Side-chain substitutions in a minibinder against an ArsR family regulatory protein

A binder for this site must cover exposed leucine, isoleucine and phenylalanine side chains while accommodating the lysines and other polar groups around them. The site belongs to an ArsR family regulatory protein from Methanolobus halotolerans, and the sequence shown may be a single domain of it. All structures and changes in binding described here are computed, not measured.

Target sequence: MLQLKPGGETLKNKSLMEVLFESEVRTESLILLKEKSKDMRTLSTQLGVQEQTLSPHLKLLQDYHLIGNHSDTYELTTIGMLLVEKFASLIDILDKAESRETMQVIQVTAKCLLQE

The starting binder has 64 residues and meets the target with two helices: MPETIEEKRDEQNREFKELSRDYERYLKSRSGGKISPEDKRIAESIEKDSEKFVEALLAFLAAR

This is the structural model for those sequences.
């Protein structure tokens, strides 16, 4: 659930790891944007979710400075690209360890970190 | 000789520490050298949470 401050700004009470891995929608959005910039309609089609479901996730990514939006086109920021490339490396390590549910492993690990 | 698990852990932790510094520098460059307390906390959490994340992943892989 996206939390807001009075006045409509996103409340930034999540860690960056939570933002990256808590939601498959957010993680997969970042991976898709590594390929190239895309608009909301293209992202929602490729993810198989409605735009109304995707929109708050993209706002959260934007508020954490991982993506930018220019003329209805989303793109990774410089730091967003670095983070996605780093996590692509970690996903590859897990795949070599024969983990068939690599994204679920990452999500469970991130949630365990939240309980600390 | 392949890297040991300890060497891979140290490499990952070093890379996340550098990424934490890059996040803060990126935000400061956009804001004239200033960063909000929330954004500074987020930058600092990258290093702290990544160390726990790496340990949890290595422990999970060892248990499989």
């Amino acid at each position: 659930m996206l939390q807001l401050k009075p006045g409509g700004e996103t409340l930034k009470n999540k860690s960056l790891m939570e933002v990256l891995f808590e939601s498959e929608v957010r993680t997969e959005s970042l991976i898709l944007l590594k390929e190239k910039s895309k608009d909301m309609r293209t992202l929602s089609t490729q993810l198989g979710v409605q735009e109304q479901t995707l929109s708050p996730h993209l706002k959260l990514l934007q508020d954490y400075h991982l993506i930018g939006n220019h003329s209805d086109t989303y793109e990774l920021t410089t730091i967003g690209m670095l983070l996605v490339e780093k996590f692509a490396s970690l996903i590859d390590i897990l795949d070599k360890a024969e983990s068939r549910e690599t994204m679920q492993v990452i999500q469970v690990t991130a949630k365990c970190l939240l309980q600390e | 000789m392949p890297e040991t698990i300890e060497e891979k852990r140290d490499e990952q932790n070093r890379e996340f520490k550098e990424l934490s510094r890059d996040y803060e520098r990126y935000l400061k460059s956009r804001s004239g050298g200033k960063i909000s307390p929330e954004d500074k906390r987020i930058a600092e959490s990258i290093e702290k949470d990544s160390e726990k994340f790496v340990e949890a992943l290595l422990a999970f892989l060892a248990a499989r």

Each design applies substitutions to the parent sequence, the best binder up to that point. Because the substitutions come in groups, their individual roles can only be inferred.

Glu38Lys + Ile46Val + Phe60Leu is predicted to impair binding, and no reliable complex emerges. In the parent sequence, Glu38 on the second helix forms a salt bridge with target Lys5 and lies against target Lys12, so a lysine there probably meets repulsion. The other substitutions shrink side chains that touch target Leu16 and Val105.

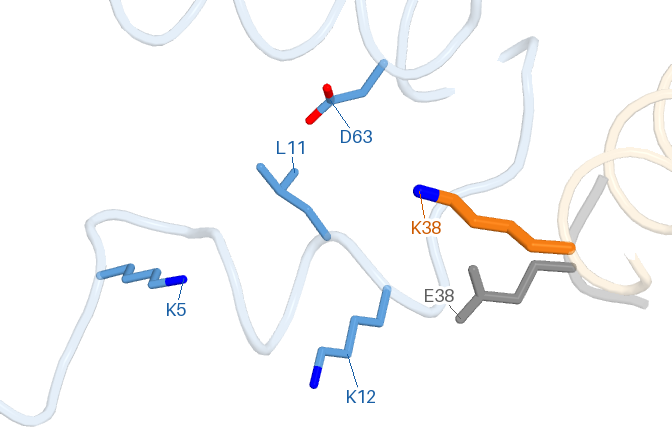
Glu38Lys near target Lys5, Lys12 and Asp63, with the old side chain in gray, the new one in orange and target residues in blue. These views use one predicted model apiece and draw its polar contacts as dashes; only those that persist from model to model count as bonds in the text.

Phe16Gln + Arg41Lys is computed to be strongly unfavorable, leaving the binder's placement uncertain. Phe16, on the first helix, normally rests on target Lys86, Phe87 and Leu90, a largely nonpolar surface that offers an amide little. Lysine at 41 keeps the charge but may not reproduce the arginine's hydrogen bond to the backbone of target Lys12.

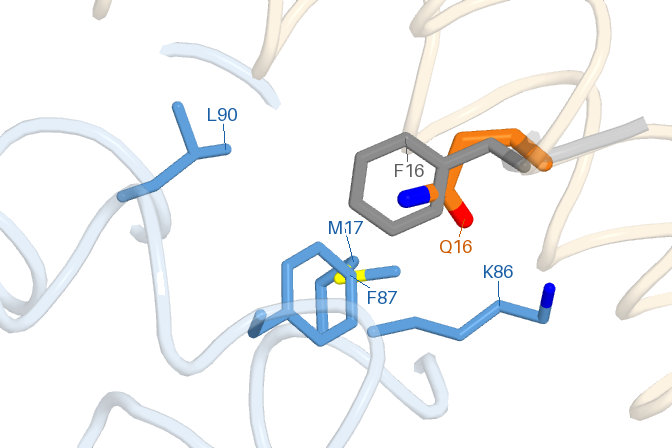
Phe16Gln beside target Met17, Lys86, Phe87 and Leu90.

Leu19Phe + Leu27Phe comes out behind in the prediction. Phe19 keeps the leucine's contacts with target Leu82, Leu83 and Lys86 and also reaches Leu16 and Ile79, while Phe27 stays on target His65. However, binder Gln12 and Glu15 lose their polar bonds to target Lys86, and binder Tyr23 loses its hydrogen bond to the backbone of target Tyr64. The added bulk may disturb the seating of the first helix.

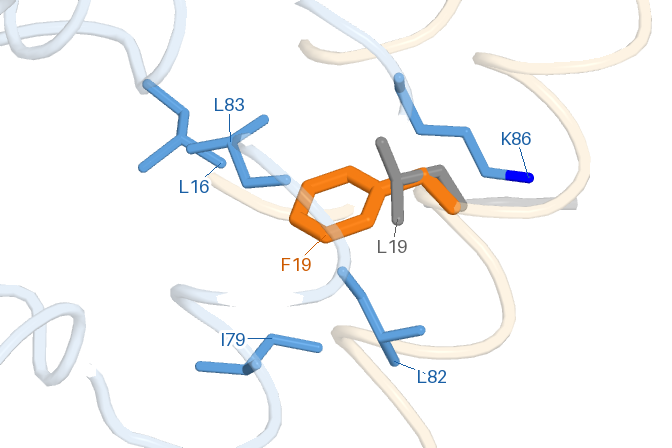
Leu19Phe among target Leu16, Ile79, Leu82, Leu83 and Lys86.

Leu27Ile + Ile42Thr + Arg64Tyr leaves predicted binding essentially unchanged and is not retained. Ile27 still touches target His65, and Thr42 keeps target Leu16 and Tyr64 while releasing Lys12. The binder's terminal residue only grazes the target in either form. New packing by binder Leu57 and Phe60 may offset the lost salt bridge from binder Glu38 to target Lys5.

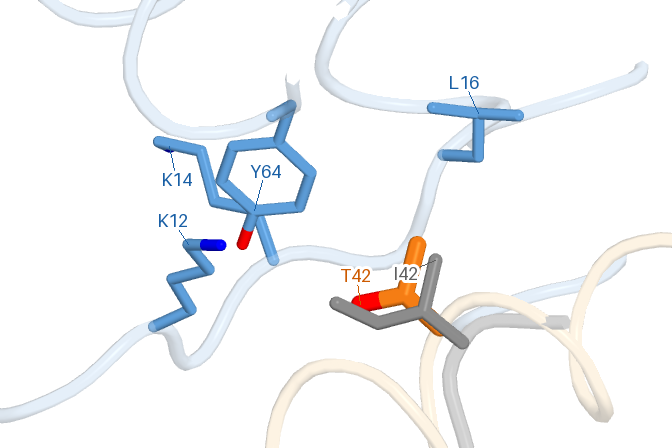
Ile42Thr near target Lys12, Lys14, Leu16 and Tyr64.

Leu19Gln + Arg30Met + Glu38Gln + Phe60Leu is predicted to destabilize the complex severely, and the model finds no dependable arrangement. Gln19 would bring a polar group against target Leu82 and Leu83, and Gln38 lacks the charge that pairs with target Lys5. The replaced Arg30 and Phe60 have more limited contacts, with target His65 and Val105 respectively.

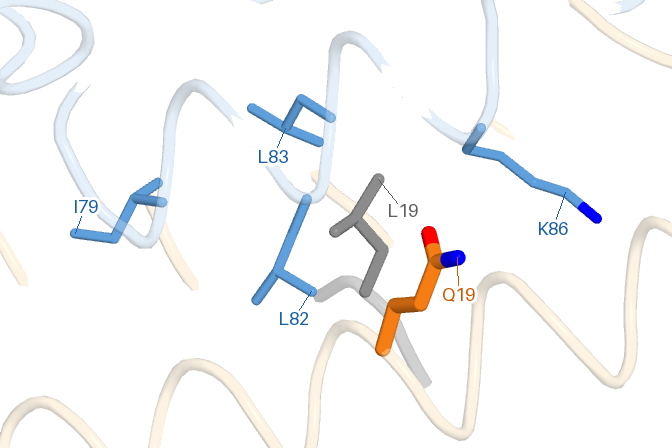
Leu19Gln beside target Ile79, Leu82, Leu83 and Lys86.

With Asp39Glu + Arg41Lys + Leu57Ala, the binder is predicted to bind more weakly and has no well-defined position. The parent's Asp39 bonds to target Lys12 and His65, a geometry that a longer acid may not match. Arg41's hydrogen bond is again at risk, and Ala57 is probably too short to cover target Leu94 as leucine does.

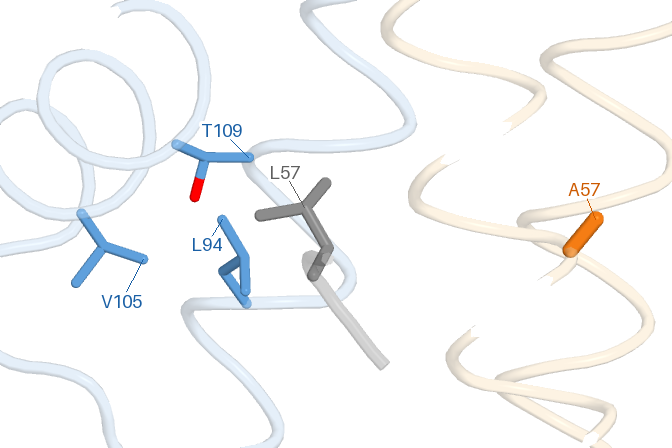
Leu57Ala overlaid on the parent's pose, near target Leu94, Val105 and Thr109.

Lys8Met + Leu27Val + Ile42Val is predicted to improve binding greatly and becomes the parent sequence. Val27 retains target His65, Val42 retains target Leu16 and Tyr64 but not Lys12, and Met8 has no persistent contact in this model. Binder Tyr23 gives up target Leu16 and, along with Tyr26, gains target His65, while binder Ser45 meets target Ser15. The smaller valines may let neighboring side chains settle closer, although these modest changes do not fully explain so large a gain.

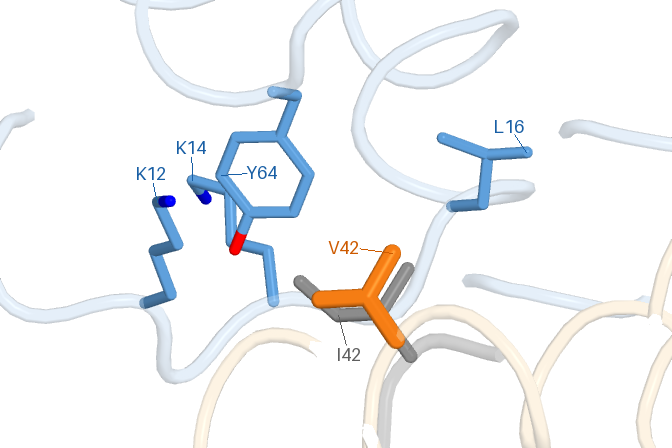
Ile42Val near target Lys12, Lys14, Leu16 and Tyr64.

Phe16Lys + Tyr26Trp + Phe53Ile falls far behind in the prediction. Lys16 keeps only target Phe87, and the bonds from binder Gln12 and Glu15 to target Lys86 disappear, plausibly because a second positive charge sits nearby. Trp26 loses target His65. On the second helix, Ile53 holds target Met17, Thr109 and Leu113 but misses Phe87, Ile106 and Ala110, leaving less of this hydrophobic patch covered.

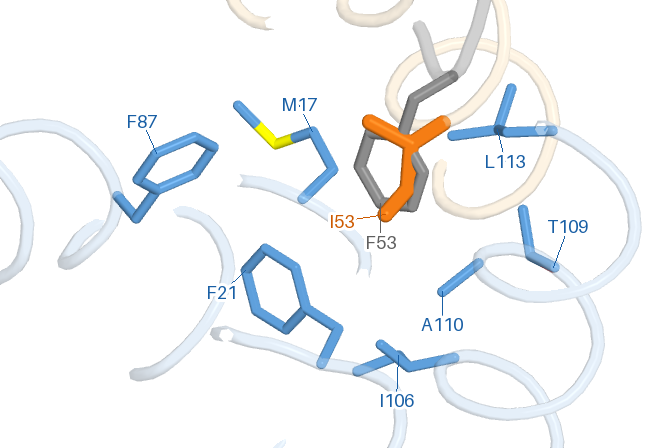
Phe53Ile among target Met17, Phe21, Phe87, Ile106, Thr109, Ala110 and Leu113.

Leu19Lys + Asp39Asn + Lys52Leu + Arg64Ala is computed to be highly unfavorable, with no trustworthy structure to inspect. Lys19 would place a charge between target leucines and beside target Lys86, while Asn39 cannot form a salt bridge with target Lys12. Binder positions 52 and 64 contribute little contact in the parent sequence and seem less likely causes.

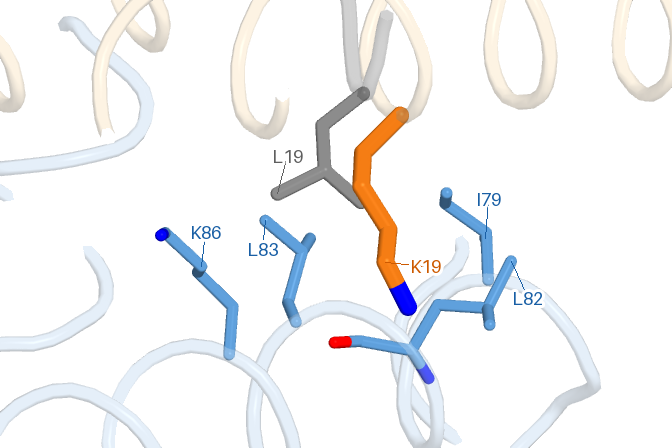
Leu19Lys overlaid on the parent's pose, beside target Ile79, Leu82, Leu83 and Lys86.

Glu15Tyr + Phe16Met + Asp22Trp is predicted to bind much more weakly, and its orientation is unresolved. Tyr15 removes the acid that pairs with target Lys86. Met16 is hydrophobic but lacks the flat ring that lies on target Phe87 and Leu90, and Trp22 may crowd target Leu82, which the aspartate already touches.

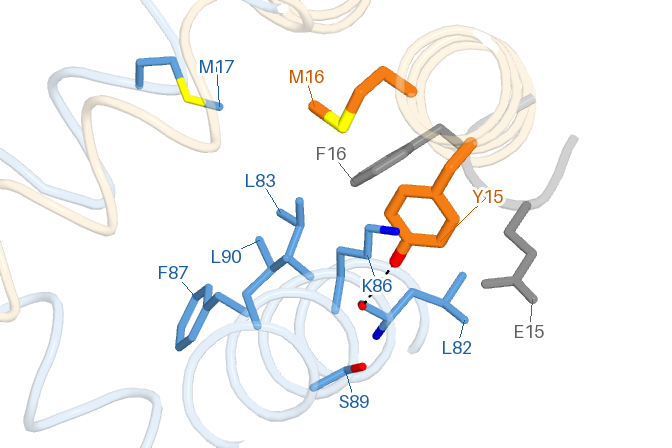
Glu15Tyr + Phe16Met near target Leu82, Leu83, Lys86, Phe87 and Leu90.

For Gln12Ile + Asp22Val + Phe53Tyr + Ala56Leu, the model predicts sharply impaired binding and cannot settle on a complex. Ile12 cannot hydrogen-bond to target Lys86, and Tyr53 would introduce a hydroxyl among target Met17, Phe87 and Ile106. Val22 changes the contact with target Leu82, and Leu56 adds bulk where alanine just reaches target Thr109 and Leu113.

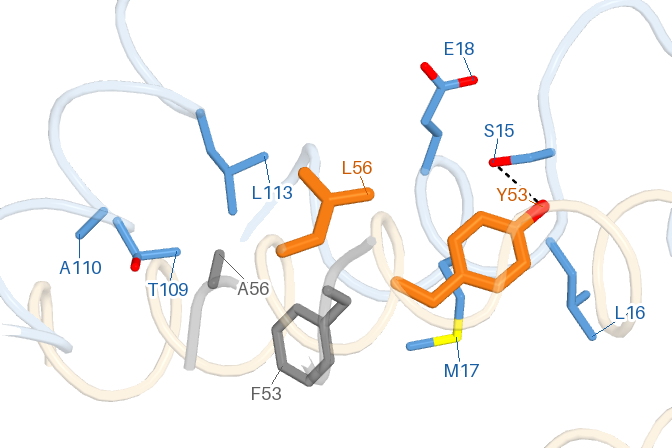
Phe53Tyr + Ala56Leu near target Met17, Thr109, Ala110 and Leu113.

Met1Gln + Leu19Arg + Tyr26Phe + Lys52Leu is predicted to destabilize the complex greatly, again without a credible structure. Arg19 is the likeliest liability, since it would put a positive charge on the nonpolar surface next to target Lys86. Phe26 preserves the ring that, as tyrosine, spans target His65, Thr77, Thr78 and Ile79. Binder positions 1 and 52 are peripheral.

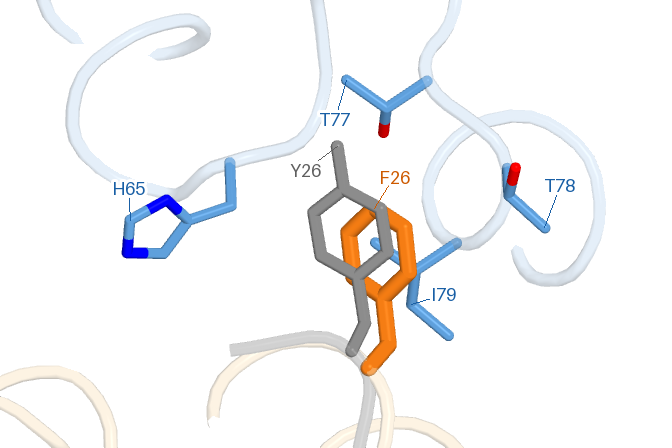
Tyr26Phe overlaid on the parent's pose, beside target His65, Thr77, Thr78 and Ile79.

Met8Arg + Glu15Gln + Leu19Met comes out far behind in the prediction. The binder shifts, with Met19 moving off target Leu82 and onto Phe87, while Arg8 and Gln15 make no lasting contact. Target Lys86 loses its salt bridge and its contacts with binder Gln12 and Phe16, and binder Asp49 releases target Ser15. Even conservative changes around Lys86 thus appear able to unseat the helix.

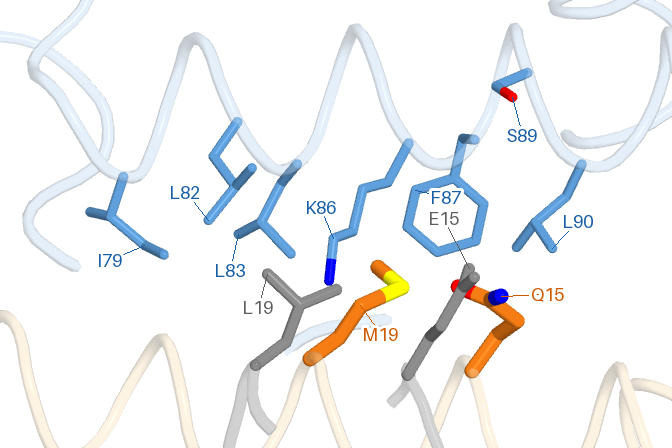
Leu19Met + Glu15Gln near target Leu82, Leu83, Lys86 and Phe87.

Met1Leu + Met8Ile + Gln12Asp is computed to be unfavorable. Leu1 stays clear of the interface, Ile8 gains target Ile93, and Asp12 replaces a hydrogen bond to target Lys86 with a salt bridge, while binder Asp22 loses target Leu82. These mostly attractive contacts do not account for the result, though aspartate is generally a poorer helix former than glutamine.

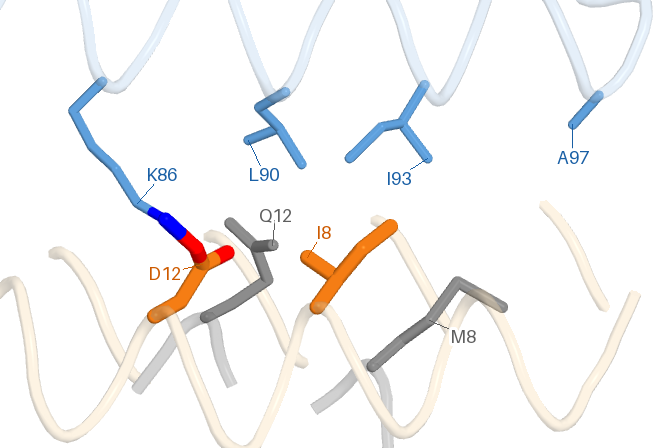
Gln12Asp + Met8Ile near target Lys86, Leu90, Ile93 and Ala97.

Tyr23Val + Phe53Ser is predicted to impair binding severely, and no convincing complex forms. Val23 lacks the hydroxyl that bonds to the backbone of target Tyr64 and the ring that touches target His65 and Ile79. Small, polar Ser53 would leave the patch around target Met17, Ile106 and Leu113 largely unfilled, so each helix probably loses an anchor.

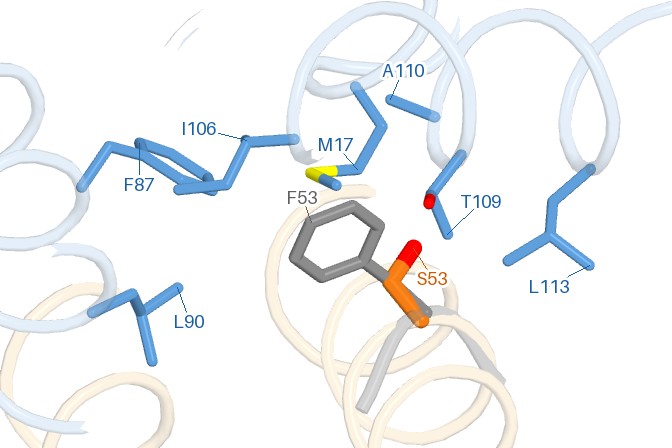
Phe53Ser overlaid on the parent's pose, among target Met17, Phe87, Ile106, Thr109 and Leu113.

Phe53Leu + Phe60Arg is predicted to bind more tightly and becomes the parent sequence. Leu53 keeps target Met17, Phe87, Ile106, Thr109 and Leu113, giving up only Ala110, so it covers more than isoleucine does in the earlier design. Arg60 just brushes target Val105 and Thr109, and binder Asp22 loses its packing on target Leu82. No added contact explains the gain, but neither position appears to require an aromatic ring.

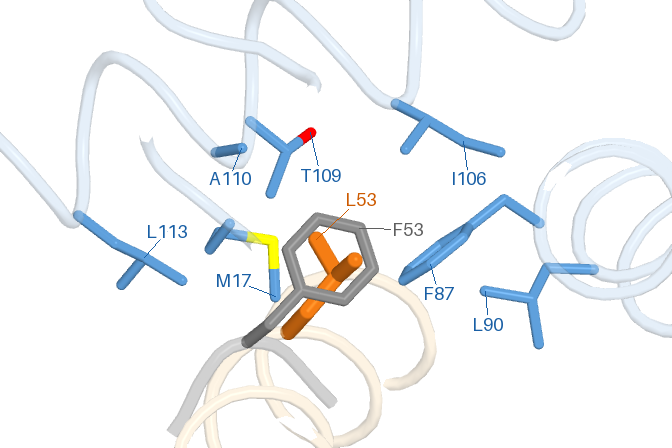
Phe53Leu among target Met17, Phe87, Ile106, Thr109, Ala110 and Leu113.

Met8His + Tyr26Asn + Val27Asn is computed to be markedly unfavorable. His8 loses target Ile93, which Met8 touches in the current parent sequence. Asn27 still meets target His65, but Asn26 scarcely reaches target Ile79 and abandons His65, Thr77 and Thr78. New contacts, including a salt bridge from binder Lys52 to target Glu116, apparently cannot make up for the lost packing.

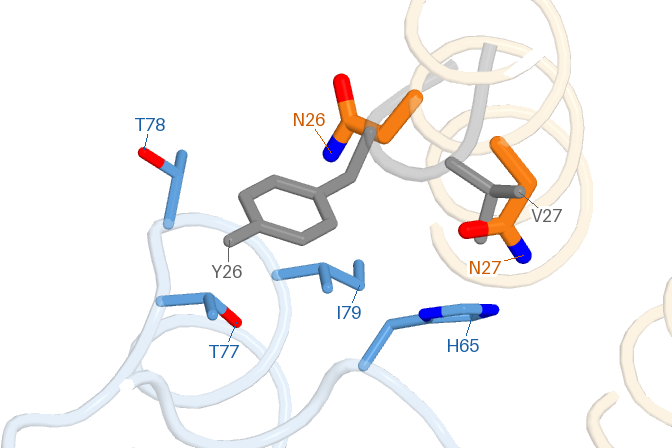
Tyr26Asn + Val27Asn beside target His65, Thr77, Thr78 and Ile79.

Phe16Asn + Ser45Thr + Leu58Ala is predicted to bind far more weakly, with its placement left in doubt. Asn16 substitutes a short amide for the ring on target Phe87 and Leu90. Threonine's extra methyl may hinder the hydrogen bond from Ser45 to the backbone of target Leu16, whereas Leu58 has no consistent contact to lose.

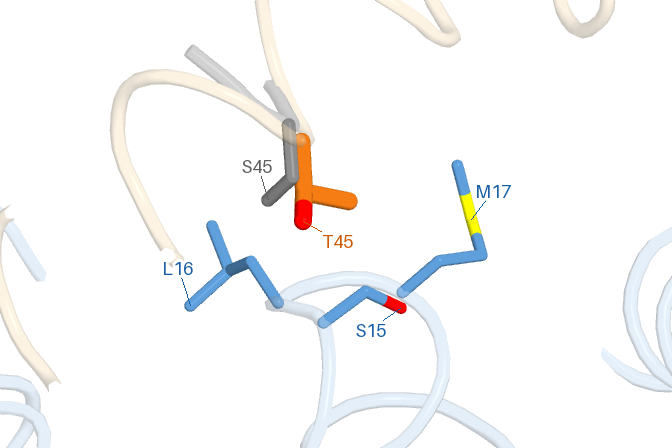
Ser45Thr overlaid on the parent's pose, beside target Ser15, Leu16 and Met17.

Asn13Lys + Asp22Leu + Leu58Phe + Arg64Gln is predicted to stabilize the complex and is retained. Phe58 reaches target Leu90 and Leu94, a plausible source of the gain, and binder Leu61 picks up target Ala97. Gln64 trades the parent's salt bridge with target Asp95 for packing on target Glu98. Lys13 stays off the target and Leu22 only skims target Ile79 and Leu82, while binder Leu53 and Leu57 lose target Phe87 and Thr109 respectively.

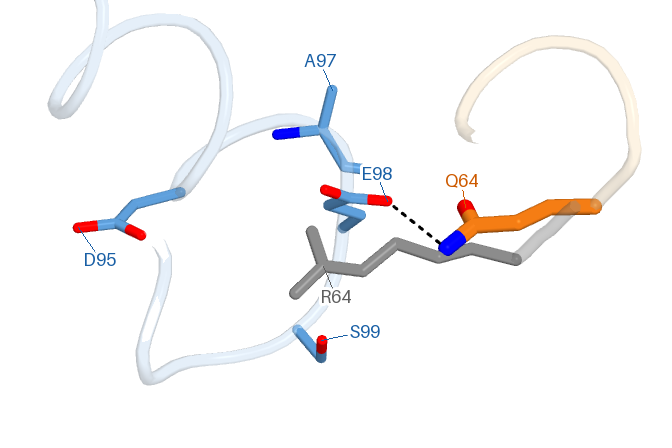
Arg64Gln near target Asp95, Ala97, Glu98 and Ser99.

The best design overall carries Lys8Met + Asn13Lys + Asp22Leu + Leu27Val + Ile42Val + Phe53Leu + Leu58Phe + Phe60Arg + Arg64Gln. It is predicted to bind far more tightly than the starting binder, through a confidently modelled interface.

Final sequence: MPETIEEMRDEQKREFKELSRLYERYVKSRSGGKISPEDKRVAESIEKDSEKLVEALFARLAAQ

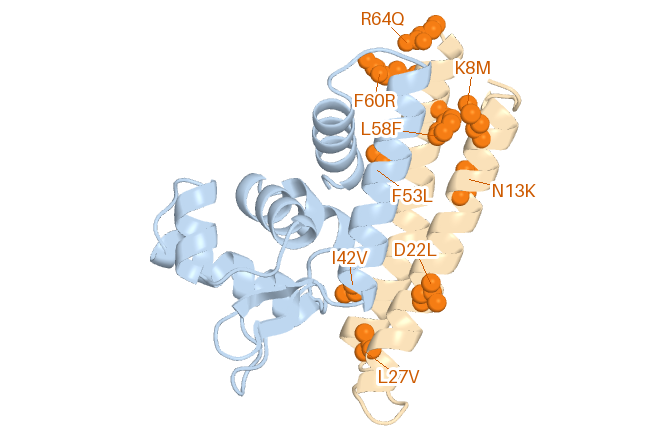
The whole final complex, with the target in pale blue, the binder in pale orange and side chains that differ from the start as orange spheres.

On the binder's first helix, the predictions favor Phe16 and Leu19 against target Leu82, Leu83, Phe87 and Leu90, with Gln12 and Glu15 bonding to target Lys86. Every design that alters position 16 or 19 falls behind, although always alongside other substitutions. Tyr23 and Tyr26 supply rings for the target surface around His65 and Ile79, and compact valines suit binder positions 27 and 42.

On the second helix, the predictions favor acids at 38 and 39 facing target Lys5 and Lys12, with Ser45 and Asp49 hydrogen-bonding to target Leu16 and Ser15. They also favor leucine at 53 near target Ile106, and hydrophobic side chains at 57, 58 and 61 over target Leu90, Leu94 and Ala97. They argue against polar or charged groups at binder positions 16, 19 and 53, against removing the acids that face the target's lysines, and against adding bulk at the expense of existing hydrogen bonds.